# Reshaping a minibinder's interface, one side chain at a time

A methionine on a strand of the target offers its nonpolar side chain at the middle of a site bordered by lysines and arginines. The target is a saccharopine dehydrogenase-like C-terminal domain-containing protein from the Terrabacteria group, and the binder is a helical minibinder of 73 residues.

Target sequence: MKLFWKEKNKGLDLIVTDDNGDDFVVGGVRLTKRGIEAMAKAQGYDPGRAIKGLTTIEEGKSFVEQFKPWIDFFGVDLELTAD

Starting binder: RTEFIKALLRAILAGESPAEVKRAYDLVQKYSSEAVAEDAWEAYVNYIKIQNGDTDPKNQREINELARKYLGQ

The two are predicted to dock like this:
């Protein structure tokens, strides 16, 4: 399994690629009219975690990473790679 | 194509479970245009804030604005 940030037109997605090559989004950062927003996904009943009004992309990435959402979905701790 | 974001907004407004809302959100991100996916992100972030007890009326107002855009409400 591989964990990495994937660039998008208006932000980034935190991706887990499983051993079959399938990609799963477990969090993200977006540039919006209201500032930078970030979200770490959760499973089940838990609604997840989100923040608005950040000033830098790095703040958004750090917000998501603190929750280690990949553990919630896959049960395995992974290290960030350069895709 | 806007069928997936309509389903997301209906799920949010109907008070479906967080798992159902998340599933609907993921379908928008997978199958919809980037512009529609951006609107879904905003709806979903505001939904998460409400579910976490953020009482700012702006959260629901932004969801309602998107519902007017896609559902005609």
């Amino acid at each position: 399994m591989k964990l990495f940030w994937k660039e998008k037109n208006k932000g980034l997605d935190l991706i887990v690629t499983d051993d079959n090559g399938d990609d799963f989004v477990v969090g993200g950062v977006r540039l919006t009219k209201r500032g930078i927003e970030a979200m770490a996904k959760a499973q089940g009943y838990d609604p997840g975690r989100a923040i608005k009004g950040l000033t830098t992309i790095e703040e958004g990435k750090s917000f998501v990473e603190q929750f280690k959402p990949w553990i919630d979905f896959f049960g395995v701790d992974l290290e960030l790679t350069a895709d | 194509r806007t069928e997936f974001i309509k389903a997301l907004l209906r799920a949010i407004l109907a008070g479906e479970s967080p798992a159902e809302v998340k599933r609907a959100y993921d379908l928008v991100q997978k199958y919809s245009s980037e512009a529609v996916a951006e609107d879904a992100w905003e709806a979903y972030v505001n939904y998460i804030k409400i579910q976490n007890g953020d009482t700012d009326p702006k959260n629901q107002r932004e969801i309602n604005e998107l519902a007017r855009k896609y559902l005609g409400q």

Every structure and every effect on binding described here comes from computation, not from experiment.

The methionine is target M39, and binder Y25, W41, Y44 and I48 gather around it. The binder's helix 3 supplies most of the interface, with additions from helices 2 and 4. Each mutant makes one change to the best design so far, which at first is the starting binder.

## Mutant 1: E65R

Binder E65, on helix 4, has no lasting contact with the target. In terms of predicted binding, E65R is a large step backward from the starting design, and it is dropped.

The mutant cannot be placed on the target with confidence, so no contacts explain the result. Possibly the reversed charge is unwelcome near target K33.

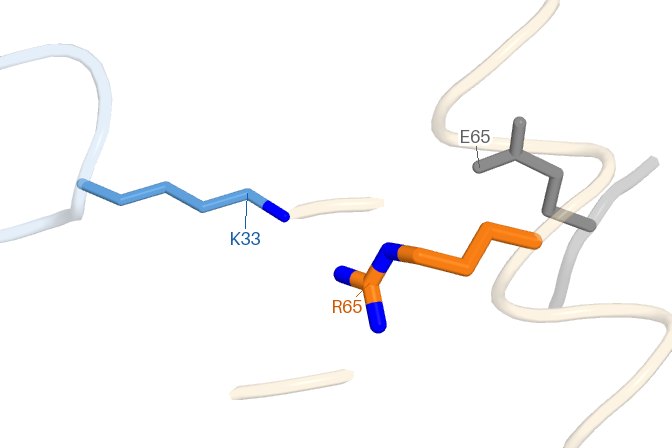
E65R near target K33, with the old side chain in gray, the new one in orange and the target residue in blue. Each close-up shows one of several predicted models, with close polar atoms joined by dashes; the text counts only contacts that most of the models share.

## Mutant 2: E62R

Binder E62, also on helix 4, forms salt bridges with target R34 and K52. In this model, E62R appears to leave the binder much worse at binding the target, so glutamate stays.

No reliable bound arrangement emerges. An arginine here would probably replace the attraction to both basic residues with repulsion.

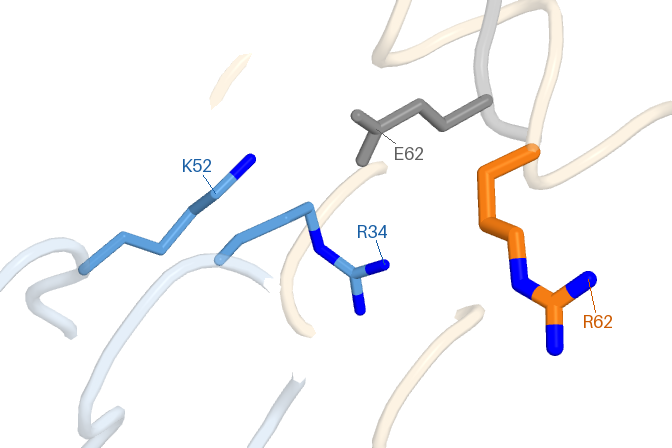
E62R with target R34 and K52.

## Mutant 3: W41Y

Binder W41, on helix 3, lies across the target's strands, touching G28, V29, R30, E37, A38 and M39 and hydrogen bonding to E37. Judged against the best design so far, the W41Y mutant's predicted hold on the target is far looser. Tryptophan is retained.

Where the mutant would sit is uncertain. Tyrosine is aromatic too, but its smaller ring likely cannot cover the same surface while making the same hydrogen bond.

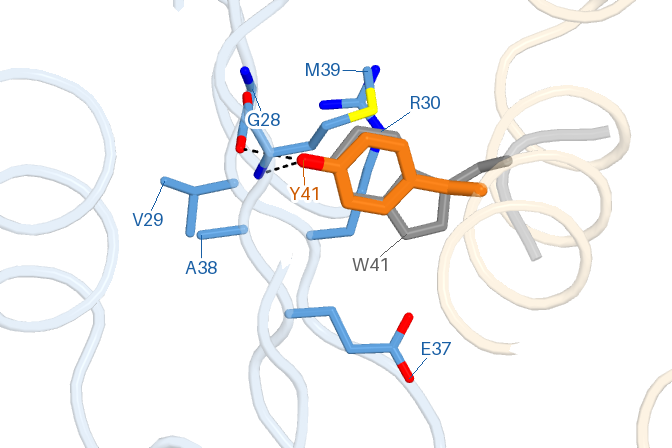
W41Y with target G28, V29, R30, E37, A38 and M39.

## Mutant 4: P18L

Binder P18, on helix 2, rests against Y45 in a target loop. Next to the best design so far, the P18L mutant is predicted to bind much worse, and it is set aside.

Leucine still touches target Y45, so the contacts do not explain the loss. Proline's compact ring or its restraint on the backbone may matter.

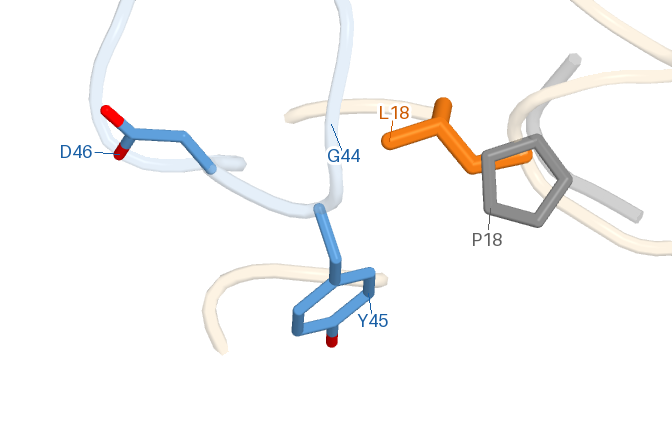
P18L with target G44, Y45 and D46.

## Mutant 5: I48Y

Binder I48, on helix 3, nestles among target M39, P47, R49 and A50. In the prediction, I48Y renders the binder far less sticky toward the target, so isoleucine remains.

The modelled complex is too uncertain to read. A long, rigid tyrosine plausibly crowds a space that suits a smaller aliphatic side chain.

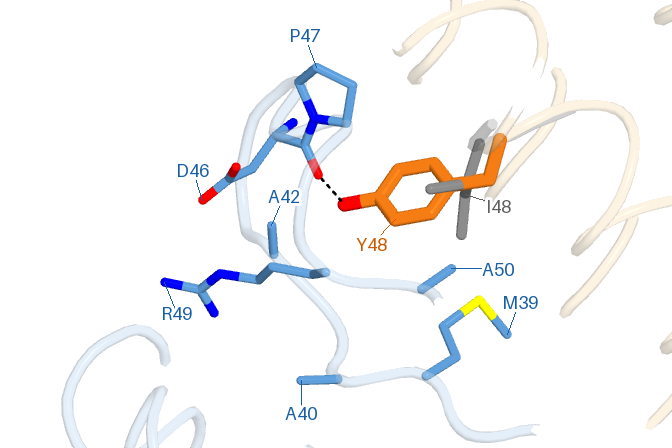
I48Y amid target residues including M39, P47, R49 and A50.

## Mutant 6: K58S

Binder K58, on helix 4, does not consistently touch the target. In terms of computed binding, K58S is a step backward from the best design so far and is not kept.

Serine finds no partner either. Elsewhere, binder K22 meets target G44 and Y45, and binder E34 pairs with target K8. Binder D26, however, loses its salt bridge to target K41, and binder I48 leaves target M39 and R49. The cost therefore seems indirect.

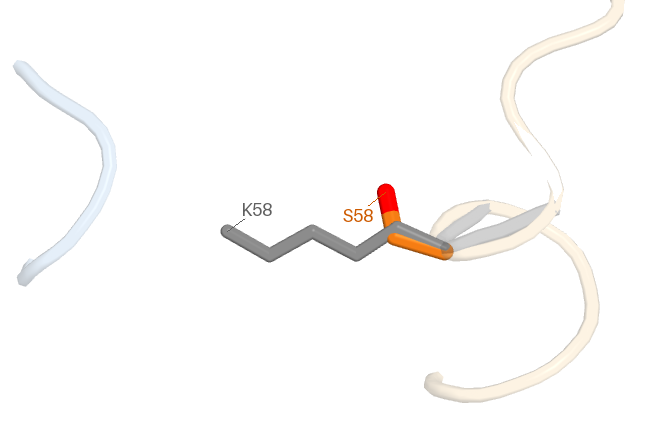
K58S, with the old binder laid onto the new pose and no target residue close enough to draw.

## Mutant 7: N46W

Binder N46, on helix 3, hydrogen bonds to target K52. In this model, N46W appears to leave the binder far worse at binding, and the change is discarded.

The mutant has no dependable placement. Tryptophan lacks a side-chain oxygen to offer the lysine, and its bulk may fit this polar spot poorly.

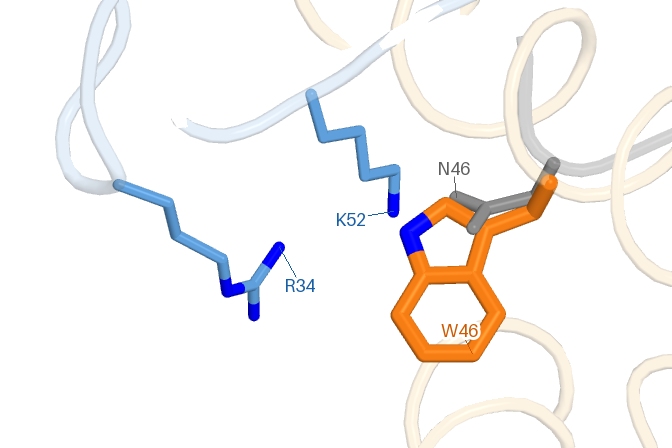
N46W with target R34 and K52.

## Mutant 8: V45R

Binder V45, on helix 3, leans against target K52. Judged against the best design so far, the V45R mutant's hold is expected to be much looser. Valine stays.

No trustworthy complex is obtained. The likely difficulty is that a small nonpolar contact gives way to a long, positive side chain beside a positive lysine.

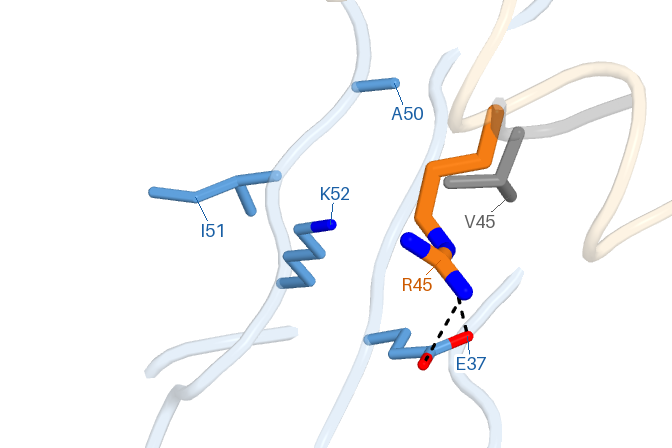
V45R with target E37, A50, I51 and K52.

## Mutant 9: E42R

Binder E42, on helix 3, lies against target R34 and forms a salt bridge with it, but is also near the like charge of target E37. Next to the best design so far, the E42R mutant is predicted to bind worse and is left behind.

Arginine finds no stable partner, not even target E37, and the binder shifts. Binder K22 gains target G44 and Y45, and binder E34 gains target K8, while binder D26, E38 and I48 lose target K41, K10 and M39, respectively. Glutamate's attraction to the basic loop apparently outweighs the nearby repulsion.

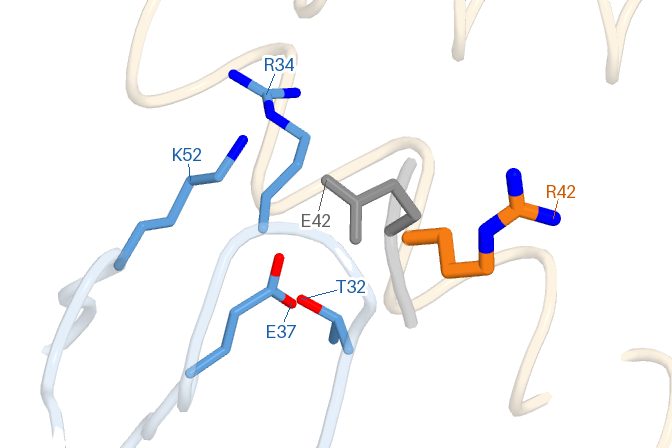
E42R with target T32, R34, E37 and K52.

## Mutant 10: K22A

Binder K22, on helix 2, only grazes target A42 and F73. As modelled, K22A renders the binder far stickier toward the target, and this mutant becomes the best design so far.

Alanine makes no persistent contact, and binder I48 stops touching target P47, so the contacts do not account for the gain. Perhaps removing a long, charged side chain that lacks a partner lets helix 2 settle more easily.

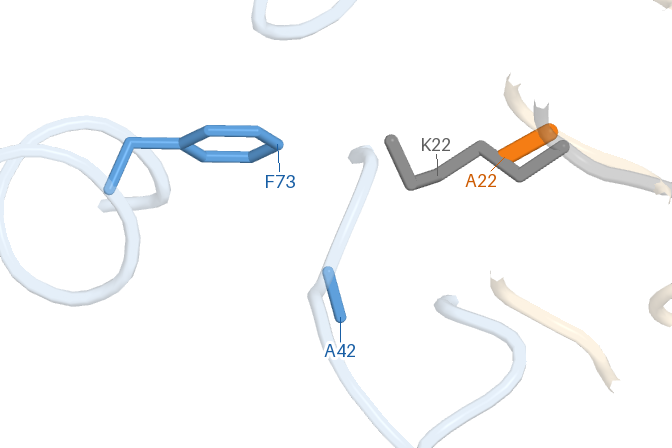
K22A with target A42 and F73.

## Mutant 11: A19N

Binder A19, on helix 2, just brushes target G44. In terms of predicted binding, A19N is a large step backward from the K22A design, so it is dropped.

Asparagine hydrogen bonds to the backbone of target Y45, but the binder moves. Binder A22 meets target G44, binder P18 loses target P47, and binder E34 trades target N9 for K8. The new hydrogen bond may not repay the rearrangement that comes with it.

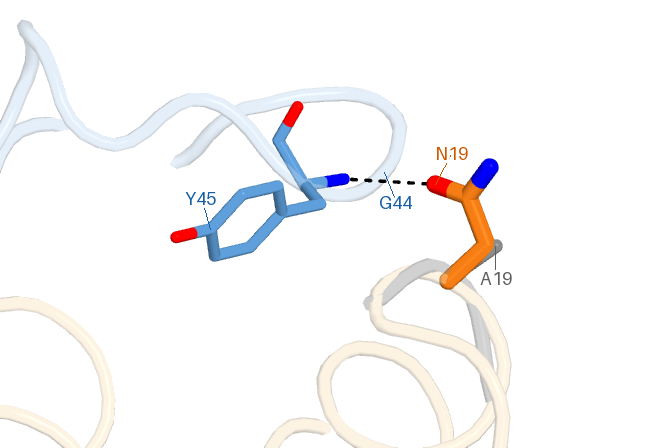
A19N with target G44 and Y45, the old binder laid onto the new pose.

## Mutant 12: D26N

Binder D26, on helix 2, forms a salt bridge with target K41. In this model, D26N appears to leave the binder much worse at binding. Aspartate is retained.

The mutant's position on the target is unresolved. Because asparagine has nearly the shape of aspartate, the missing negative charge is the likeliest cause.

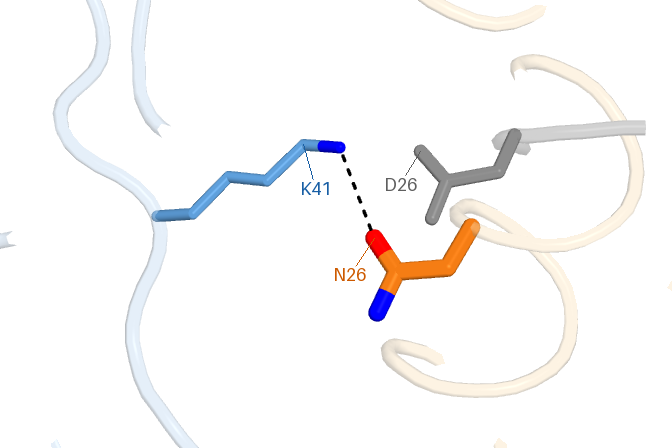
D26N with target K41.

## Mutant 13: N46D

Binder N46 offers target K52 a neutral hydrogen bond from helix 3. Judged against the best design so far, the N46D mutant's predicted hold is firmer. The change is carried forward alongside K22A.

Aspartate forms salt bridges with both target R34 and K52. Binder E42 gains a salt bridge to target K33 and a backbone hydrogen bond with target R34, and binder N59 hydrogen bonds to target K52. Adding negative charge without bulk seems to knit this basic patch into a wider polar network.

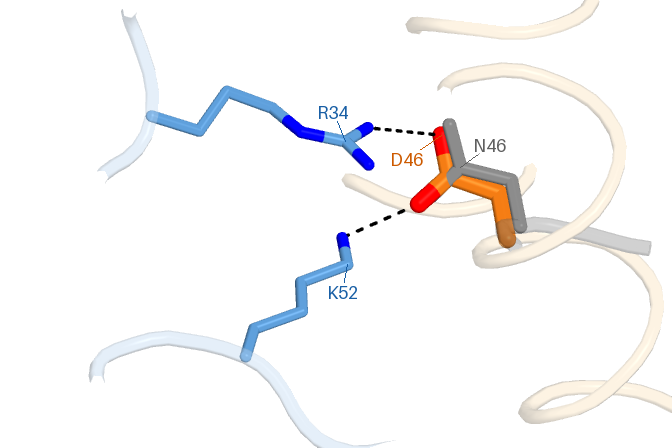
N46D with target R34 and K52.

## Mutant 14: Y44F

Binder Y44, on helix 3, sits against target M39. Next to the K22A/N46D design, the Y44F mutant is predicted to bind about equally well, and tyrosine stays.

Phenylalanine keeps the methionine contact. This suggests that the ring does the work and the hydroxyl adds little.

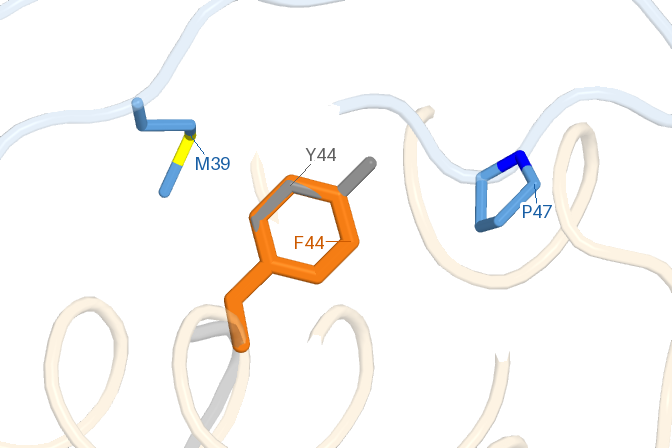
Y44F with target M39 and P47.

## Mutant 15: E38Q

Binder E38, on helix 3, touches target K10 and forms a salt bridge with it. In the prediction, E38Q renders the binder about as sticky as the best design so far, and it is not adopted.

Glutamine instead hydrogen bonds to the backbone of target L31. One polar interaction may roughly compensate for the other.

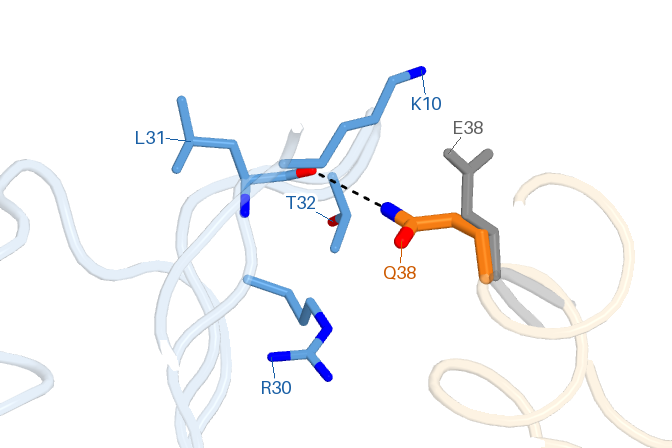
E38Q with target K10, R30, L31 and T32.

## Mutant 16: W41E

Binder W41 still spans target G28 to R30 and E37 to M39, with its hydrogen bond to E37. In terms of computed binding, W41E is a large step backward from the best design so far and is discarded.

No convincing bound structure results. Glutamate would remove the broad ring surface and bring a like charge near target E37. Together with W41Y, this points to a need for tryptophan's particular size and shape.

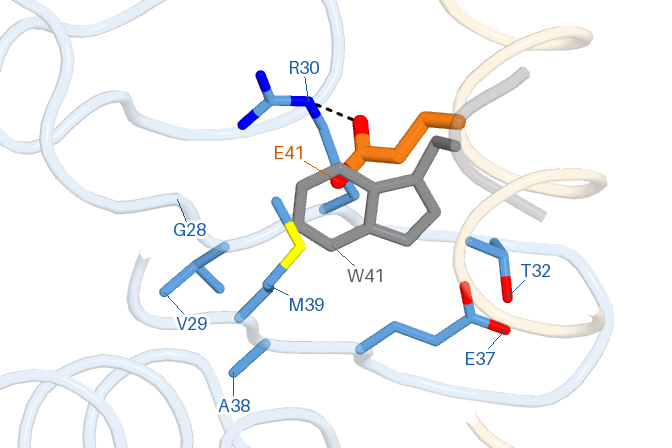
W41E with target residues including V29, R30, E37 and M39.

## Mutant 17: D46W

Binder D46 pairs with the positive charges of target R34 and K52. In this model, D46W appears to leave the binder far worse at binding, so aspartate remains.

Tryptophan makes no lasting contact, and both salt bridges disappear. Binder P18 exchanges target Y45 and P47 for G44, and binder A19 loses its backbone hydrogen bond to target G44. New links from binder E42 to target R34 and from binder Q29 to target R30 evidently fall short. As with N46W, a large ring seems a poor substitute for a short polar group.

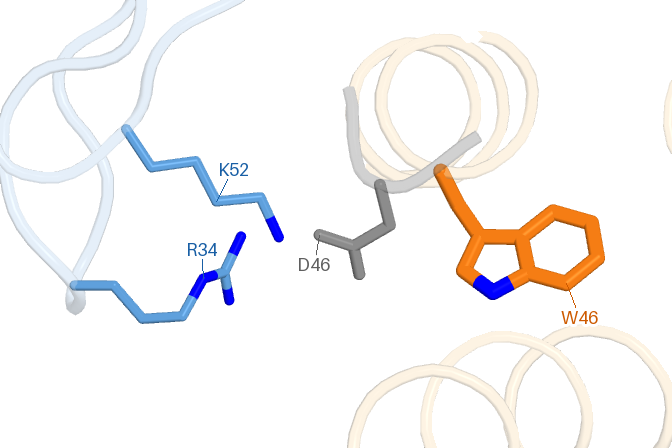
D46W with target R34 and K52.

## Mutant 18: A35P

Binder A35, on helix 3, has no regular partner on the target. Judged against the best design so far, the A35P mutant's predicted hold is neither clearly firmer nor looser. Alanine is kept.

Proline does not engage the target either. It often disrupts helices, but may be tolerated here because the position lies early in helix 3.

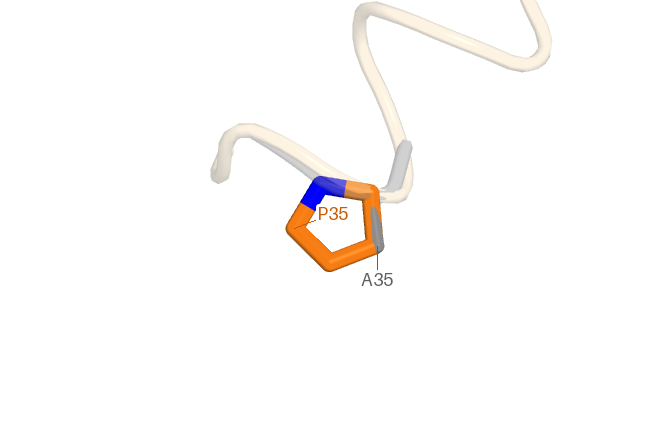
A35P, with no target residue near enough to draw.

## Mutant 19: K49L

Binder K49, on helix 3, lies alongside target K52. Next to the best design so far, the K49L mutant is expected to bind about equally well, and it is not carried forward.

Leucine touches target A50 as well as K52, while binder N52 no longer rests against target R49. These small differences may cancel.

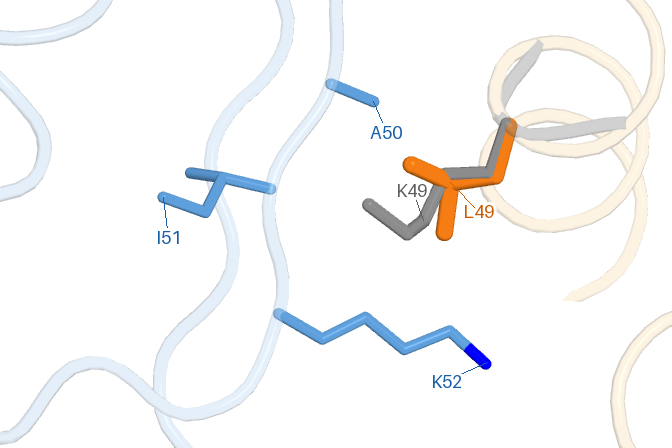
K49L with target A50, I51 and K52.

## The final design

The best design overall is K22A/N46D. It is predicted to bind far better than the starting binder, and its interface is modelled with confidence.

Final sequence: RTEFIKALLRAILAGESPAEVARAYDLVQKYSSEAVAEDAWEAYVDYIKIQNGDTDPKNQREINELARKYLGQ

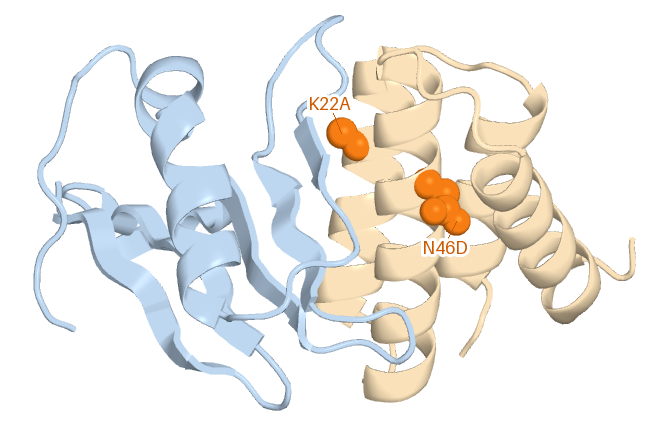
The whole final complex, with the target in pale blue, the binder in pale orange and the side chains changed by K22A/N46D as orange spheres.

## What this target wants from a binder

The predictions favor a closely fitted nonpolar center around target M39. On the binder, that means tryptophan at 41 across the strands, a compact aliphatic residue such as isoleucine at 48, and an aromatic ring at 44, where tyrosine and phenylalanine serve about equally. Binder Y25 joins this cluster but is untested.

Around that center, they favor acids facing the target's basic residues: binder D26 toward target K41, binder E42 toward target K33 and R34, and binder D46 and E62 toward target R34 and K52. Where helix 2 approaches the target's G44 and Y45, they favor small side chains, with proline at binder position 18 and alanine at 19 and 22. Binder positions 35, 38 and 49 each tolerate the one alternative tried, whereas lysine is preferred to serine at 58 despite having no lasting contact.

The predictions argue against arginine at binder positions 42, 45, 62 and 65, against neutralizing D26 or replacing W41, and against extra bulk at 18, 19, 46 and 48.